A tryptophan on a helix, one turn along from a tyrosine, is the most distinctive residue of the site we examined. It belongs to a bacterial polymerase beta nucleotidyltransferase domain-containing protein.

The target sequence was: MRPPISNEVVDQEIGKAVDFLSHWPGVRRIWLFGSAAKGRRLDWRSDLDFAVEGMSSNERYRAWSELDERMRIPIDLVLLETADPAVRAEVLRWGKLLYEA

We began with this 70-residue minibinder: MSFEESLAEYRERAKPMVAELKARGVSDESINARLRSEARTLMASLKVRSDDEWRDNYRRAPKVLIALVV

Modelled complex:
Amino acid sequence: MRPPISNEVVDQEIGKAVDFLSHWPGVRRIWLFGSAAKGRRLDWRSDLDFAVEGMSSNERYRAWSELDERMRIPIDLVLLETADPAVRAEVLRWGKLLYEA
Amino acid sequence: MSFEESLAEYRERAKPMVAELKARGVSDESINARLRSEARTLMASLKVRSDDEWRDNYRRAPKVLIALVV
């Protein structure tokens, strides 16, 4: 069984991501979703799933790439506006709202 | 099969799929999402010796595949 990532490290990385994404032009809301939002302990093969509202769709890959380079835990970045309906429903129902402009 | 070989093989198979989707008018965003998802599936099939190696591969694979769209 793989050792978990400490909660302090996870919280630091979430904070880093919120700081980065909240300063990206147009971003109005940021959620954490997926395993971390459900309270599951993460290990060093986990990722952090973020959803944002307000980012232009043609900027998603640049924002993801730039943020991922700064992170100790790999991230996924979803735009709420273009997300698959099941993902959008998960974010809105089970996601943790981290930032609202 | 090595990570690099697996990724290169998948990239060649993905080229005609990307070309077809572009010809049909599928947005770059949708194509990128599919490639990212498929890169994650590729990573799940690879045998690695350490968490560091896994994270390294997990980060690199999507970036290589997204280049097919740009």
């Amino acid at each position: 069984m793989r050792p978990p990532i400490s909660n302090e490290v996870v919280d630091q990385e979430i904070g880093k991501a919120v700081d980065f994404l909240s300063h990206w032009p147009g971003v109005r809301r940021i959620w954490l979703f997926g395993s971390a939002a459900k309270g599951r302990r993460l290990d060093w093969r986990s990722d952090l799933d973020f959803a944002v509202e307000g980012m232009s769709s043609n900027e998603r890959y640049r924002a993801w790439s730039e943020l991922d380079e700064r992170m100790r835990i790999p991230i996924d970045l979803v735009l709420l506006e273009t997300a698959d309906p099941a993902v959008r429903a998960e974010v809105l129902r089970w996601g943790k709202l981290l930032y609202e402009a | 099969m090595s990570f690099e070989e697996s990724l290169a093989e998948y990239r060649e198979r993905a080229k005609p799929m990307v070309a077809e989707l572009k010809a049909r008018g599928v947005s770059d965003e949708s194509i990128n999402a599919r490639l990212r998802s498929e890169a994650r599936t590729l990573m799940a099939s690879l045998k690695v010796r350490s968490d560091d190696e896994w994270r390294d591969n997990y980060r690199r694979a999507p970036k290589v595949l997204i280049a097919l769209v740009v």

Every structure and effect described here was predicted computationally, and none was checked by experiment. In each round, a script made replacements in the binder, and the result was compared with the best design so far, the template. The first template could not be placed on the target with confidence.

## Round 1

We started with p.Arg59Val, in the binder's third helix, which was predicted to be deleterious. A long cation became a short, branched hydrocarbon, but neither version docked reliably, so contacts could not explain the result.

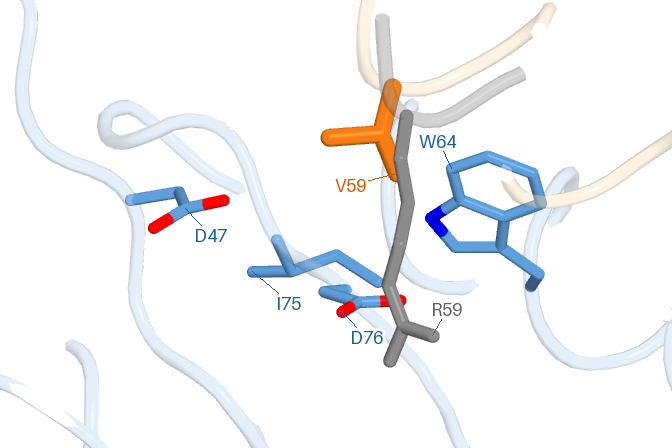
Close-up of p.Arg59Val near target Asp47, Trp64, Ile75 and Asp76, with the old side chain gray, the new one orange and target residues blue. Each close-up shows one of several predicted models, with close polar atoms joined by dashes; a bond that most other predictions lack is treated as absent in the text.

## Round 2

For p.Lys63Arg, one turn further along, the predicted effect was negative. The positive charge was preserved, and the binder's position stayed uncertain.

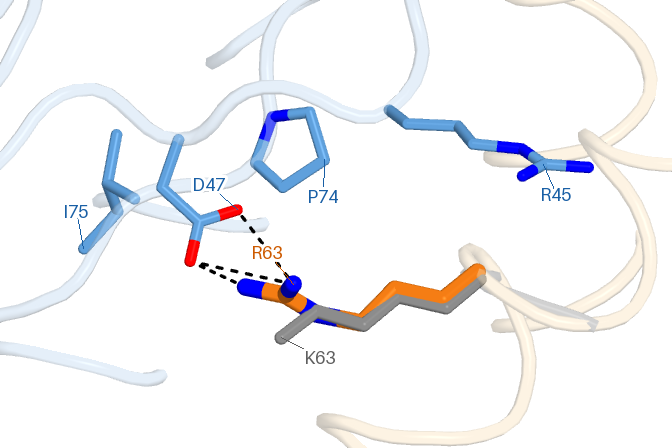
Close-up of p.Lys63Arg with target Arg45, Asp47, Pro74 and Ile75.

## Round 3

Next came p.Arg36Leu/p.Asp51Ser/p.Pro62Met, a predicted loss. It removed a charge from the second helix, and a charge and a proline from the third. No dependable interface emerged, and no single replacement could be blamed.

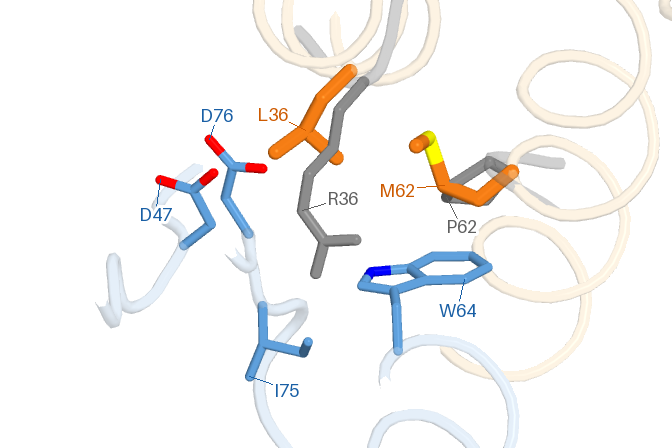
The p.Arg36Leu/p.Pro62Met replacements beside target Asp47, Trp64, Ile75 and Asp76.

## Round 4

The combination p.Glu29Asn/p.Arg36Tyr/p.Trp54Leu was predicted to be deleterious. The second helix gave up two charges and the third a large ring, with no trustworthy contacts to interpret.

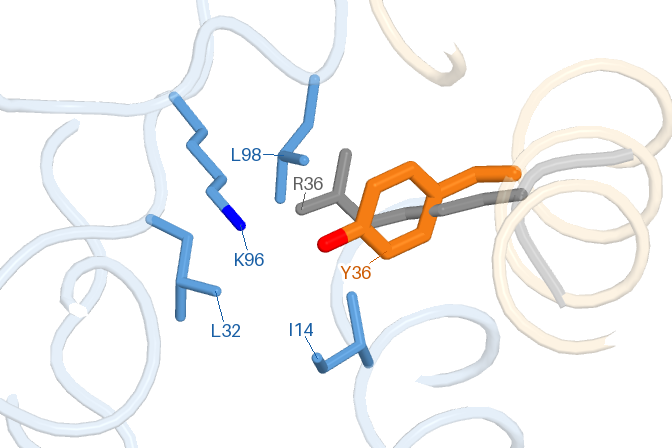
The p.Arg36Tyr replacement with target Ile14, Leu32, Lys96 and Leu98.

## Round 5

With p.Glu29Phe/p.Arg36Met/p.Lys63Glu, the predicted effect was negative. Two new hydrophobic side chains and a charge reversal left the docking unresolved.

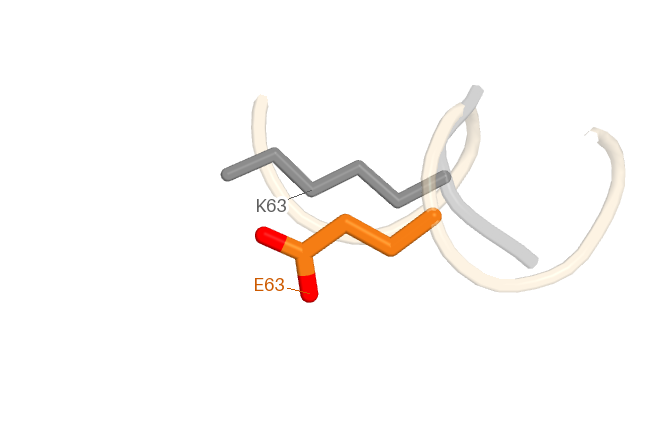
Close-up of p.Lys63Glu, with no target residue near enough to draw.

## Round 6

On its own, p.Arg36Val was predicted to be neutral. The small valine made no consistent contact with the target, suggesting that merely removing this arginine was insufficient. We kept the template.

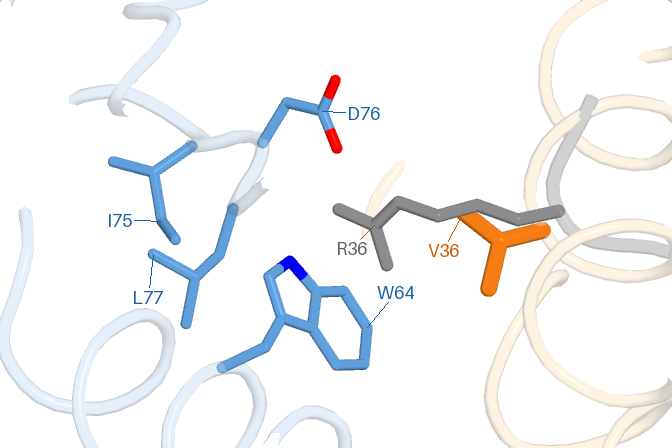
Close-up of p.Arg36Val with target Trp64, Ile75, Asp76 and Leu77.

## Round 7

The set p.Asp51Leu/p.Arg59Asn/p.Lys63Thr gave a predicted loss. It stripped three charges from the third helix, and the binder still had no well-defined position.

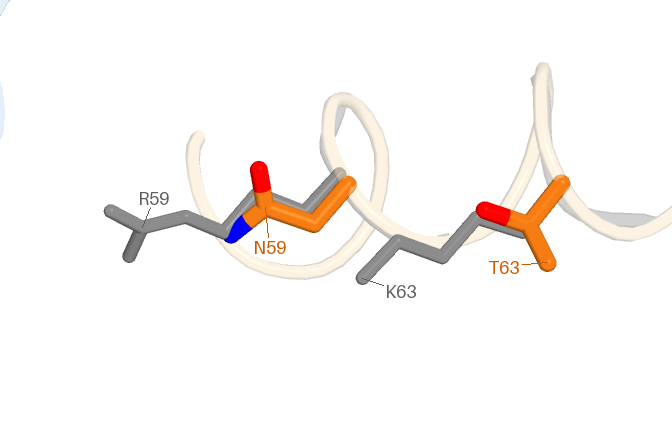
The p.Arg59Asn/p.Lys63Thr replacements, with no target residue in drawing range.

## Round 8

Then came p.Ser50Thr/p.Lys63Tyr/p.Ile66Leu, predicted to be deleterious. Two conservative replacements accompanied a new aromatic ring on the third helix. Placement remained too doubtful to show why they fared poorly.

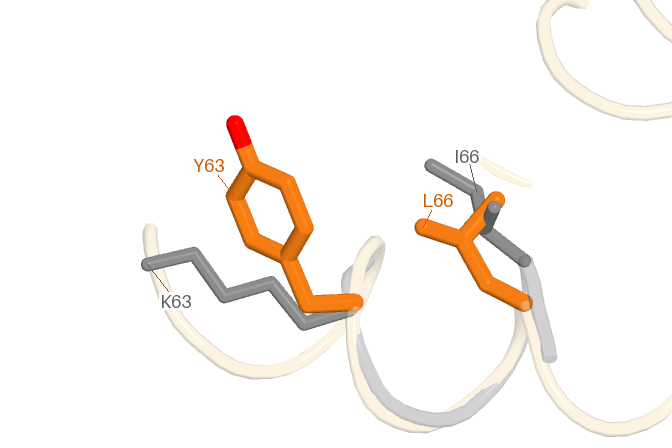
Close-up of p.Lys63Tyr/p.Ile66Leu, with no target residue close enough to show.

## Round 9

The predicted effect of p.Ser50Gln was negative. Serine just ahead of a helix often caps it, which glutamine does less well, but without a credible complex that explanation was only a guess.

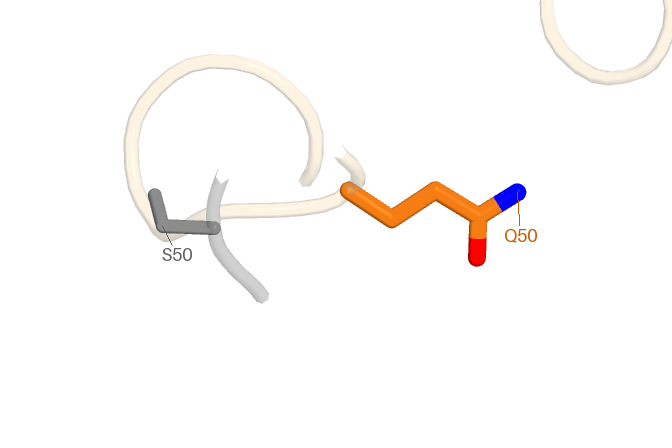
Close-up of p.Ser50Gln, with no target residue near enough to include.

## Round 10

In the second helix, p.Arg40Leu brought a predicted loss. Leucine gave up arginine's charge and side-chain hydrogen bonding, though neither residue had a contact we could rely on.

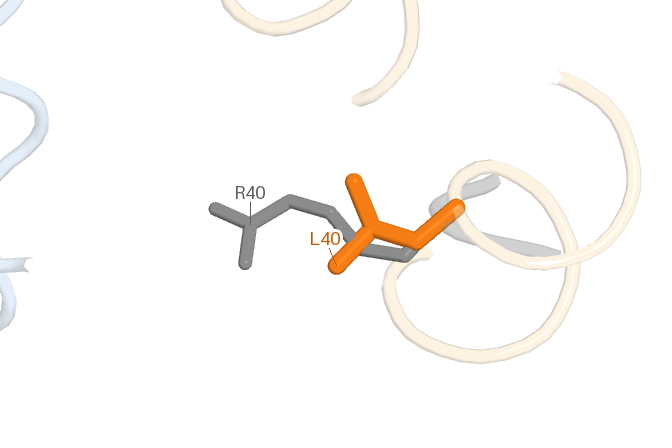
The p.Arg40Leu replacement, with no target residue near enough to draw.

## Round 11

The trio p.Arg40Lys/p.Asp51Tyr/p.Arg55Phe was predicted to be deleterious. It kept a cation at binder position 40 and put two rings on the third helix. Docking stayed ambiguous, and the starting design remained our template.

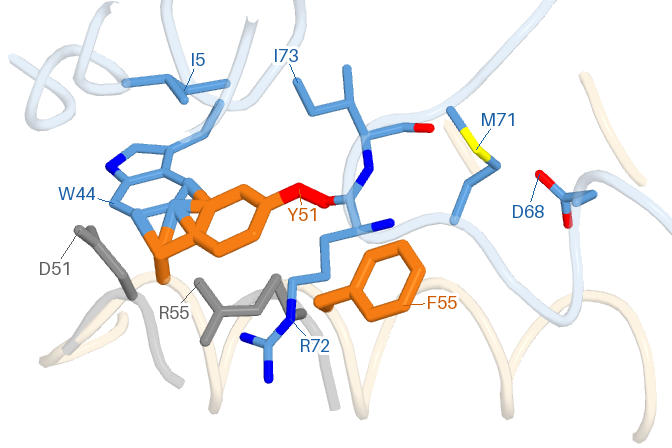
The p.Asp51Tyr/p.Arg55Phe replacements with target Ile5, Trp44, Asp68, Met71, Arg72 and Ile73.

## Round 12

With p.Arg36Gln, we saw a large predicted gain. The binder now had a well-defined position, in which its Gln36 hydrogen-bonded to target Arg60 and lay against target Trp64.

Why glutamine? Its neutral amide can accept a hydrogen bond from an arginine, whereas the original arginine might have been repelled. Valine, tried here earlier, had neither the reach nor the polar tip, so removing the charge and supplying an amide plausibly both mattered. This design became the template.

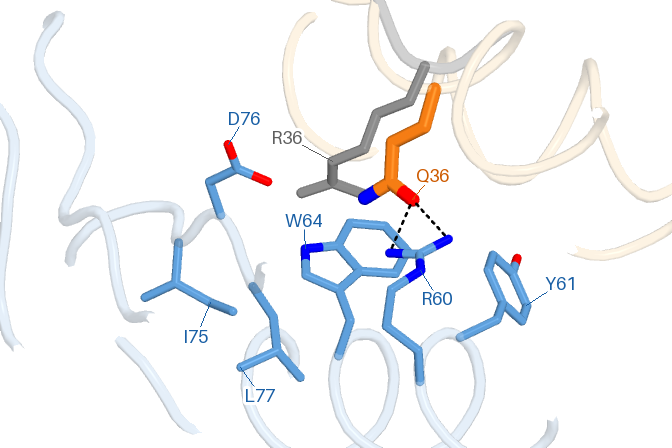
Close-up of p.Arg36Gln with target Arg60, Tyr61, Trp64 and Asp76.

## Round 13

For p.Arg55Asn, the predicted effect was strongly negative. Binder Arg55 had hydrogen-bonded to the backbone of target Trp44 and rested against both that residue and target Pro74. Asparagine was probably too short to span this stretch, and the complex became uncertain again.

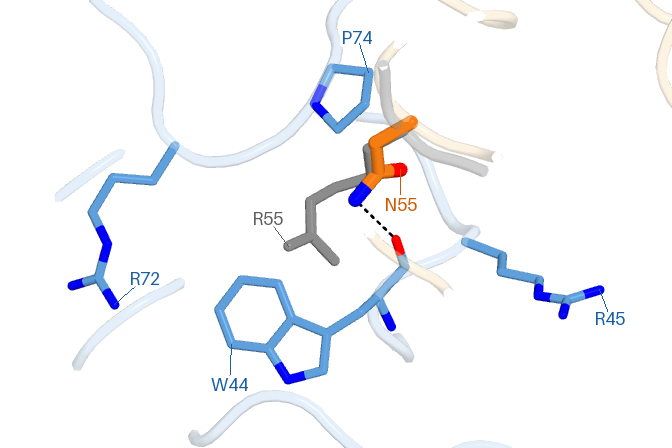
Close-up of p.Arg55Asn with target Trp44, Arg45, Arg72 and Pro74.

## Round 14

The replacement p.Arg59Ser was predicted to be highly deleterious. Binder Arg59 had hydrogen-bonded to the backbone of target Asp68 and Met71, formed a salt bridge with Asp68, and leaned on Asp68 and Pro74. Exposed backbone carbonyls beside an acid suit a long, positive donor. Serine offered neither length nor charge, which likely explained why reliable docking disappeared.

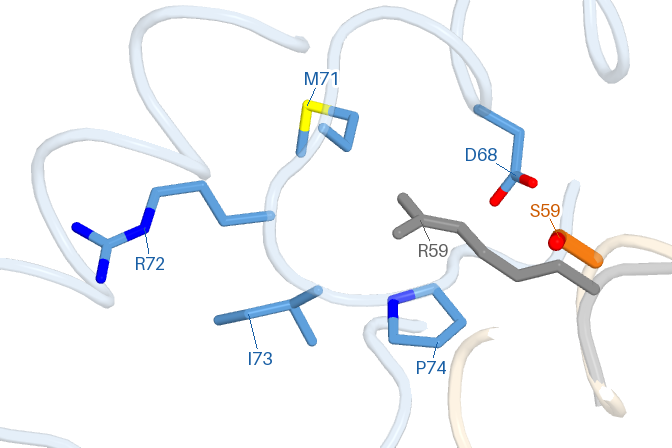
The p.Arg59Ser variant overlaid on the template's pose, with target Asp68, Met71 and Pro74.

## Round 15

Together, p.Arg59Lys/p.Pro62Ala/p.Ile66Phe produced a large predicted gain. Binder Lys59 kept the hydrogen bonds to the backbone of target Asp68 and Met71 and still lay against Asp68, although the salt bridge and the Pro74 contact were gone. Binder Ala62 touched target Trp64, as the proline had. Binder Phe66 met both Tyr61 and Trp64 of the target, where isoleucine had reached only Tyr61.

The whole binder also shifted. Its Ser27 and Ser30 gained hydrogen bonds to target Asp84, its Gln36 switched hydrogen-bond partners from target Arg60 to Asp47, and its Arg40 left target Asp76.

A broader ring may have covered the target's aromatic pair better, and alanine may have relaxed the helix, but the three replacements were not tested separately. All were carried into the new template.

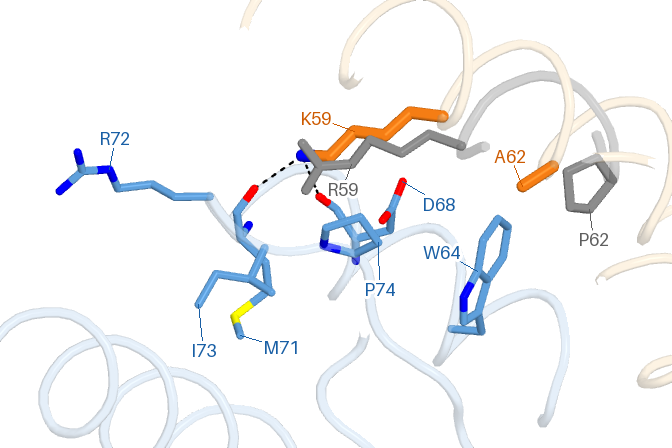
The p.Arg59Lys/p.Pro62Ala replacements with target Trp64, Asp68, Met71 and Pro74.

## Round 16

The predicted effect of p.Arg40Met/p.Arg55Ala/p.Tyr58Asp was sharply negative. In the template, binder Arg40 had a salt bridge with target Asp47 and a hydrogen bond to the backbone of target Arg45, while binder Arg55 and Tyr58 sat against target Pro74. Methionine could not supply those polar bonds, and alanine and aspartate offered the proline less surface. Any of these might have contributed to the loss of a defined complex.

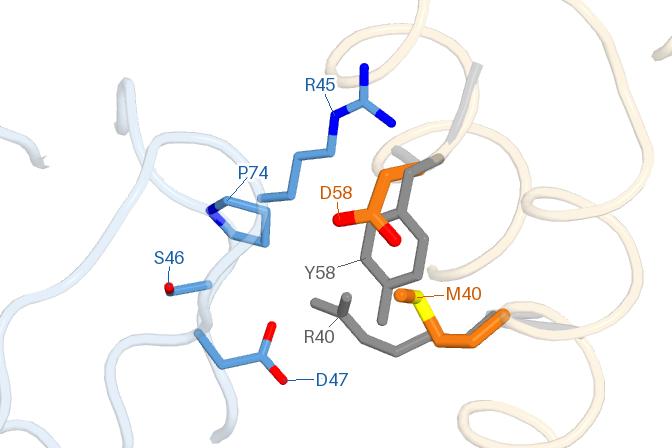
The p.Arg40Met/p.Tyr58Asp replacements overlaid on the template's pose, with target Arg45, Ser46, Asp47 and Pro74.

## Round 17

With p.Trp54Gln came a large predicted loss. Binder Trp54 had lain against target Arg45, and a broad indole ring is a good partner for an arginine side chain. Glutamine presumably could not replace that surface, and the placement became unreliable.

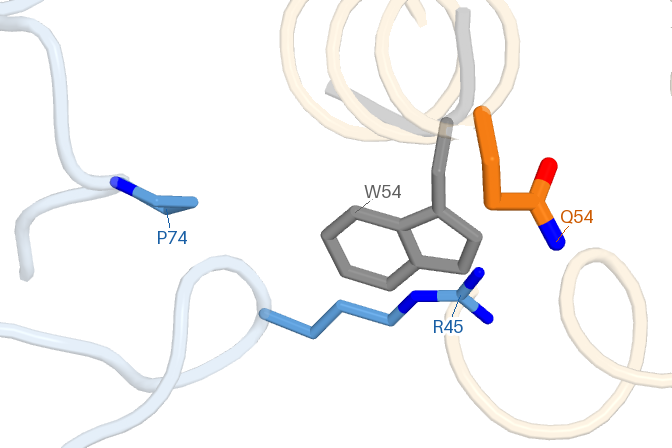
The p.Trp54Gln variant overlaid on the template's pose, with target Arg45 and Pro74.

## Round 18

The charge reversal p.Lys59Glu was predicted to be strongly deleterious, and no credible complex remained. Glutamate could not donate lysine's hydrogen bonds to the backbone of target Asp68 and Met71, and was probably repelled by Asp68. That reading fitted the poorer results with valine and serine here.

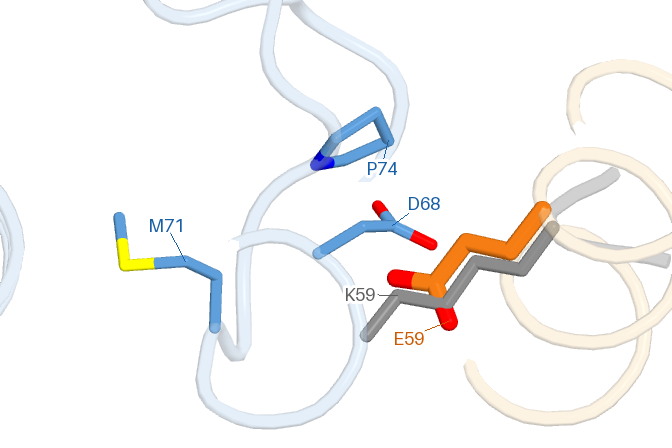
The p.Lys59Glu variant overlaid on the template's pose, with target Asp68, Met71 and Pro74.

## The design and its target

The best design was the template from round 15, carrying p.Arg36Gln/p.Arg59Lys/p.Pro62Ala/p.Ile66Phe. It was a large predicted gain over the start, with a confidently modelled interface.

Its sequence was: MSFEESLAEYRERAKPMVAELKARGVSDESINARLQSEARTLMASLKVRSDDEWRDNYKRAAKVLFALVV

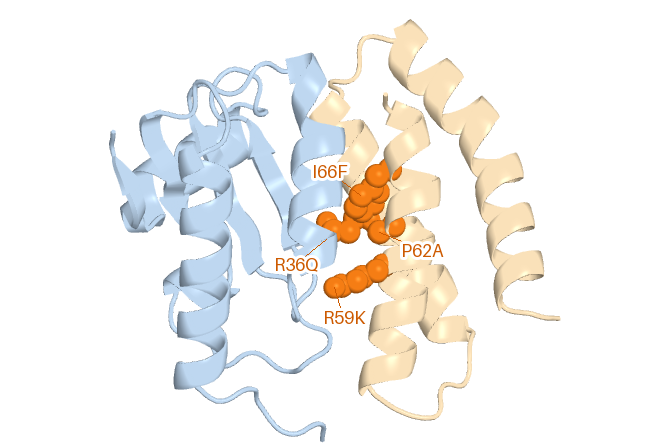
The final complex, with the target pale blue, the binder pale orange and side chains that differ from the start as orange spheres.

So what did this target want? The predictions favored glutamine at binder position 36, a neutral group able to hydrogen-bond with either target Arg60 or Asp47. They favored a long cation at binder position 59, facing the backbone of target Asp68 and Met71, a broad ring at 54 against target Arg45, and a long side chain such as arginine at 55 beside target Pro74.

Other features had support from the modelled contacts but no isolated test in the docked complex. Binder Ala62, Lys63, Phe66, Ala67 and Val70 covered the target's Tyr61 and Trp64, and binder Tyr58 lay on target Pro74. Salt bridges joined binder Arg40, Asp51 and Lys63 to target Asp47, Arg45 and Glu69, respectively, while two binder serines engaged target Asp84.

The predictions argued against a short or acidic side chain at binder position 59, against shortening Arg55, and against trading the ring of Trp54 for a smaller polar group.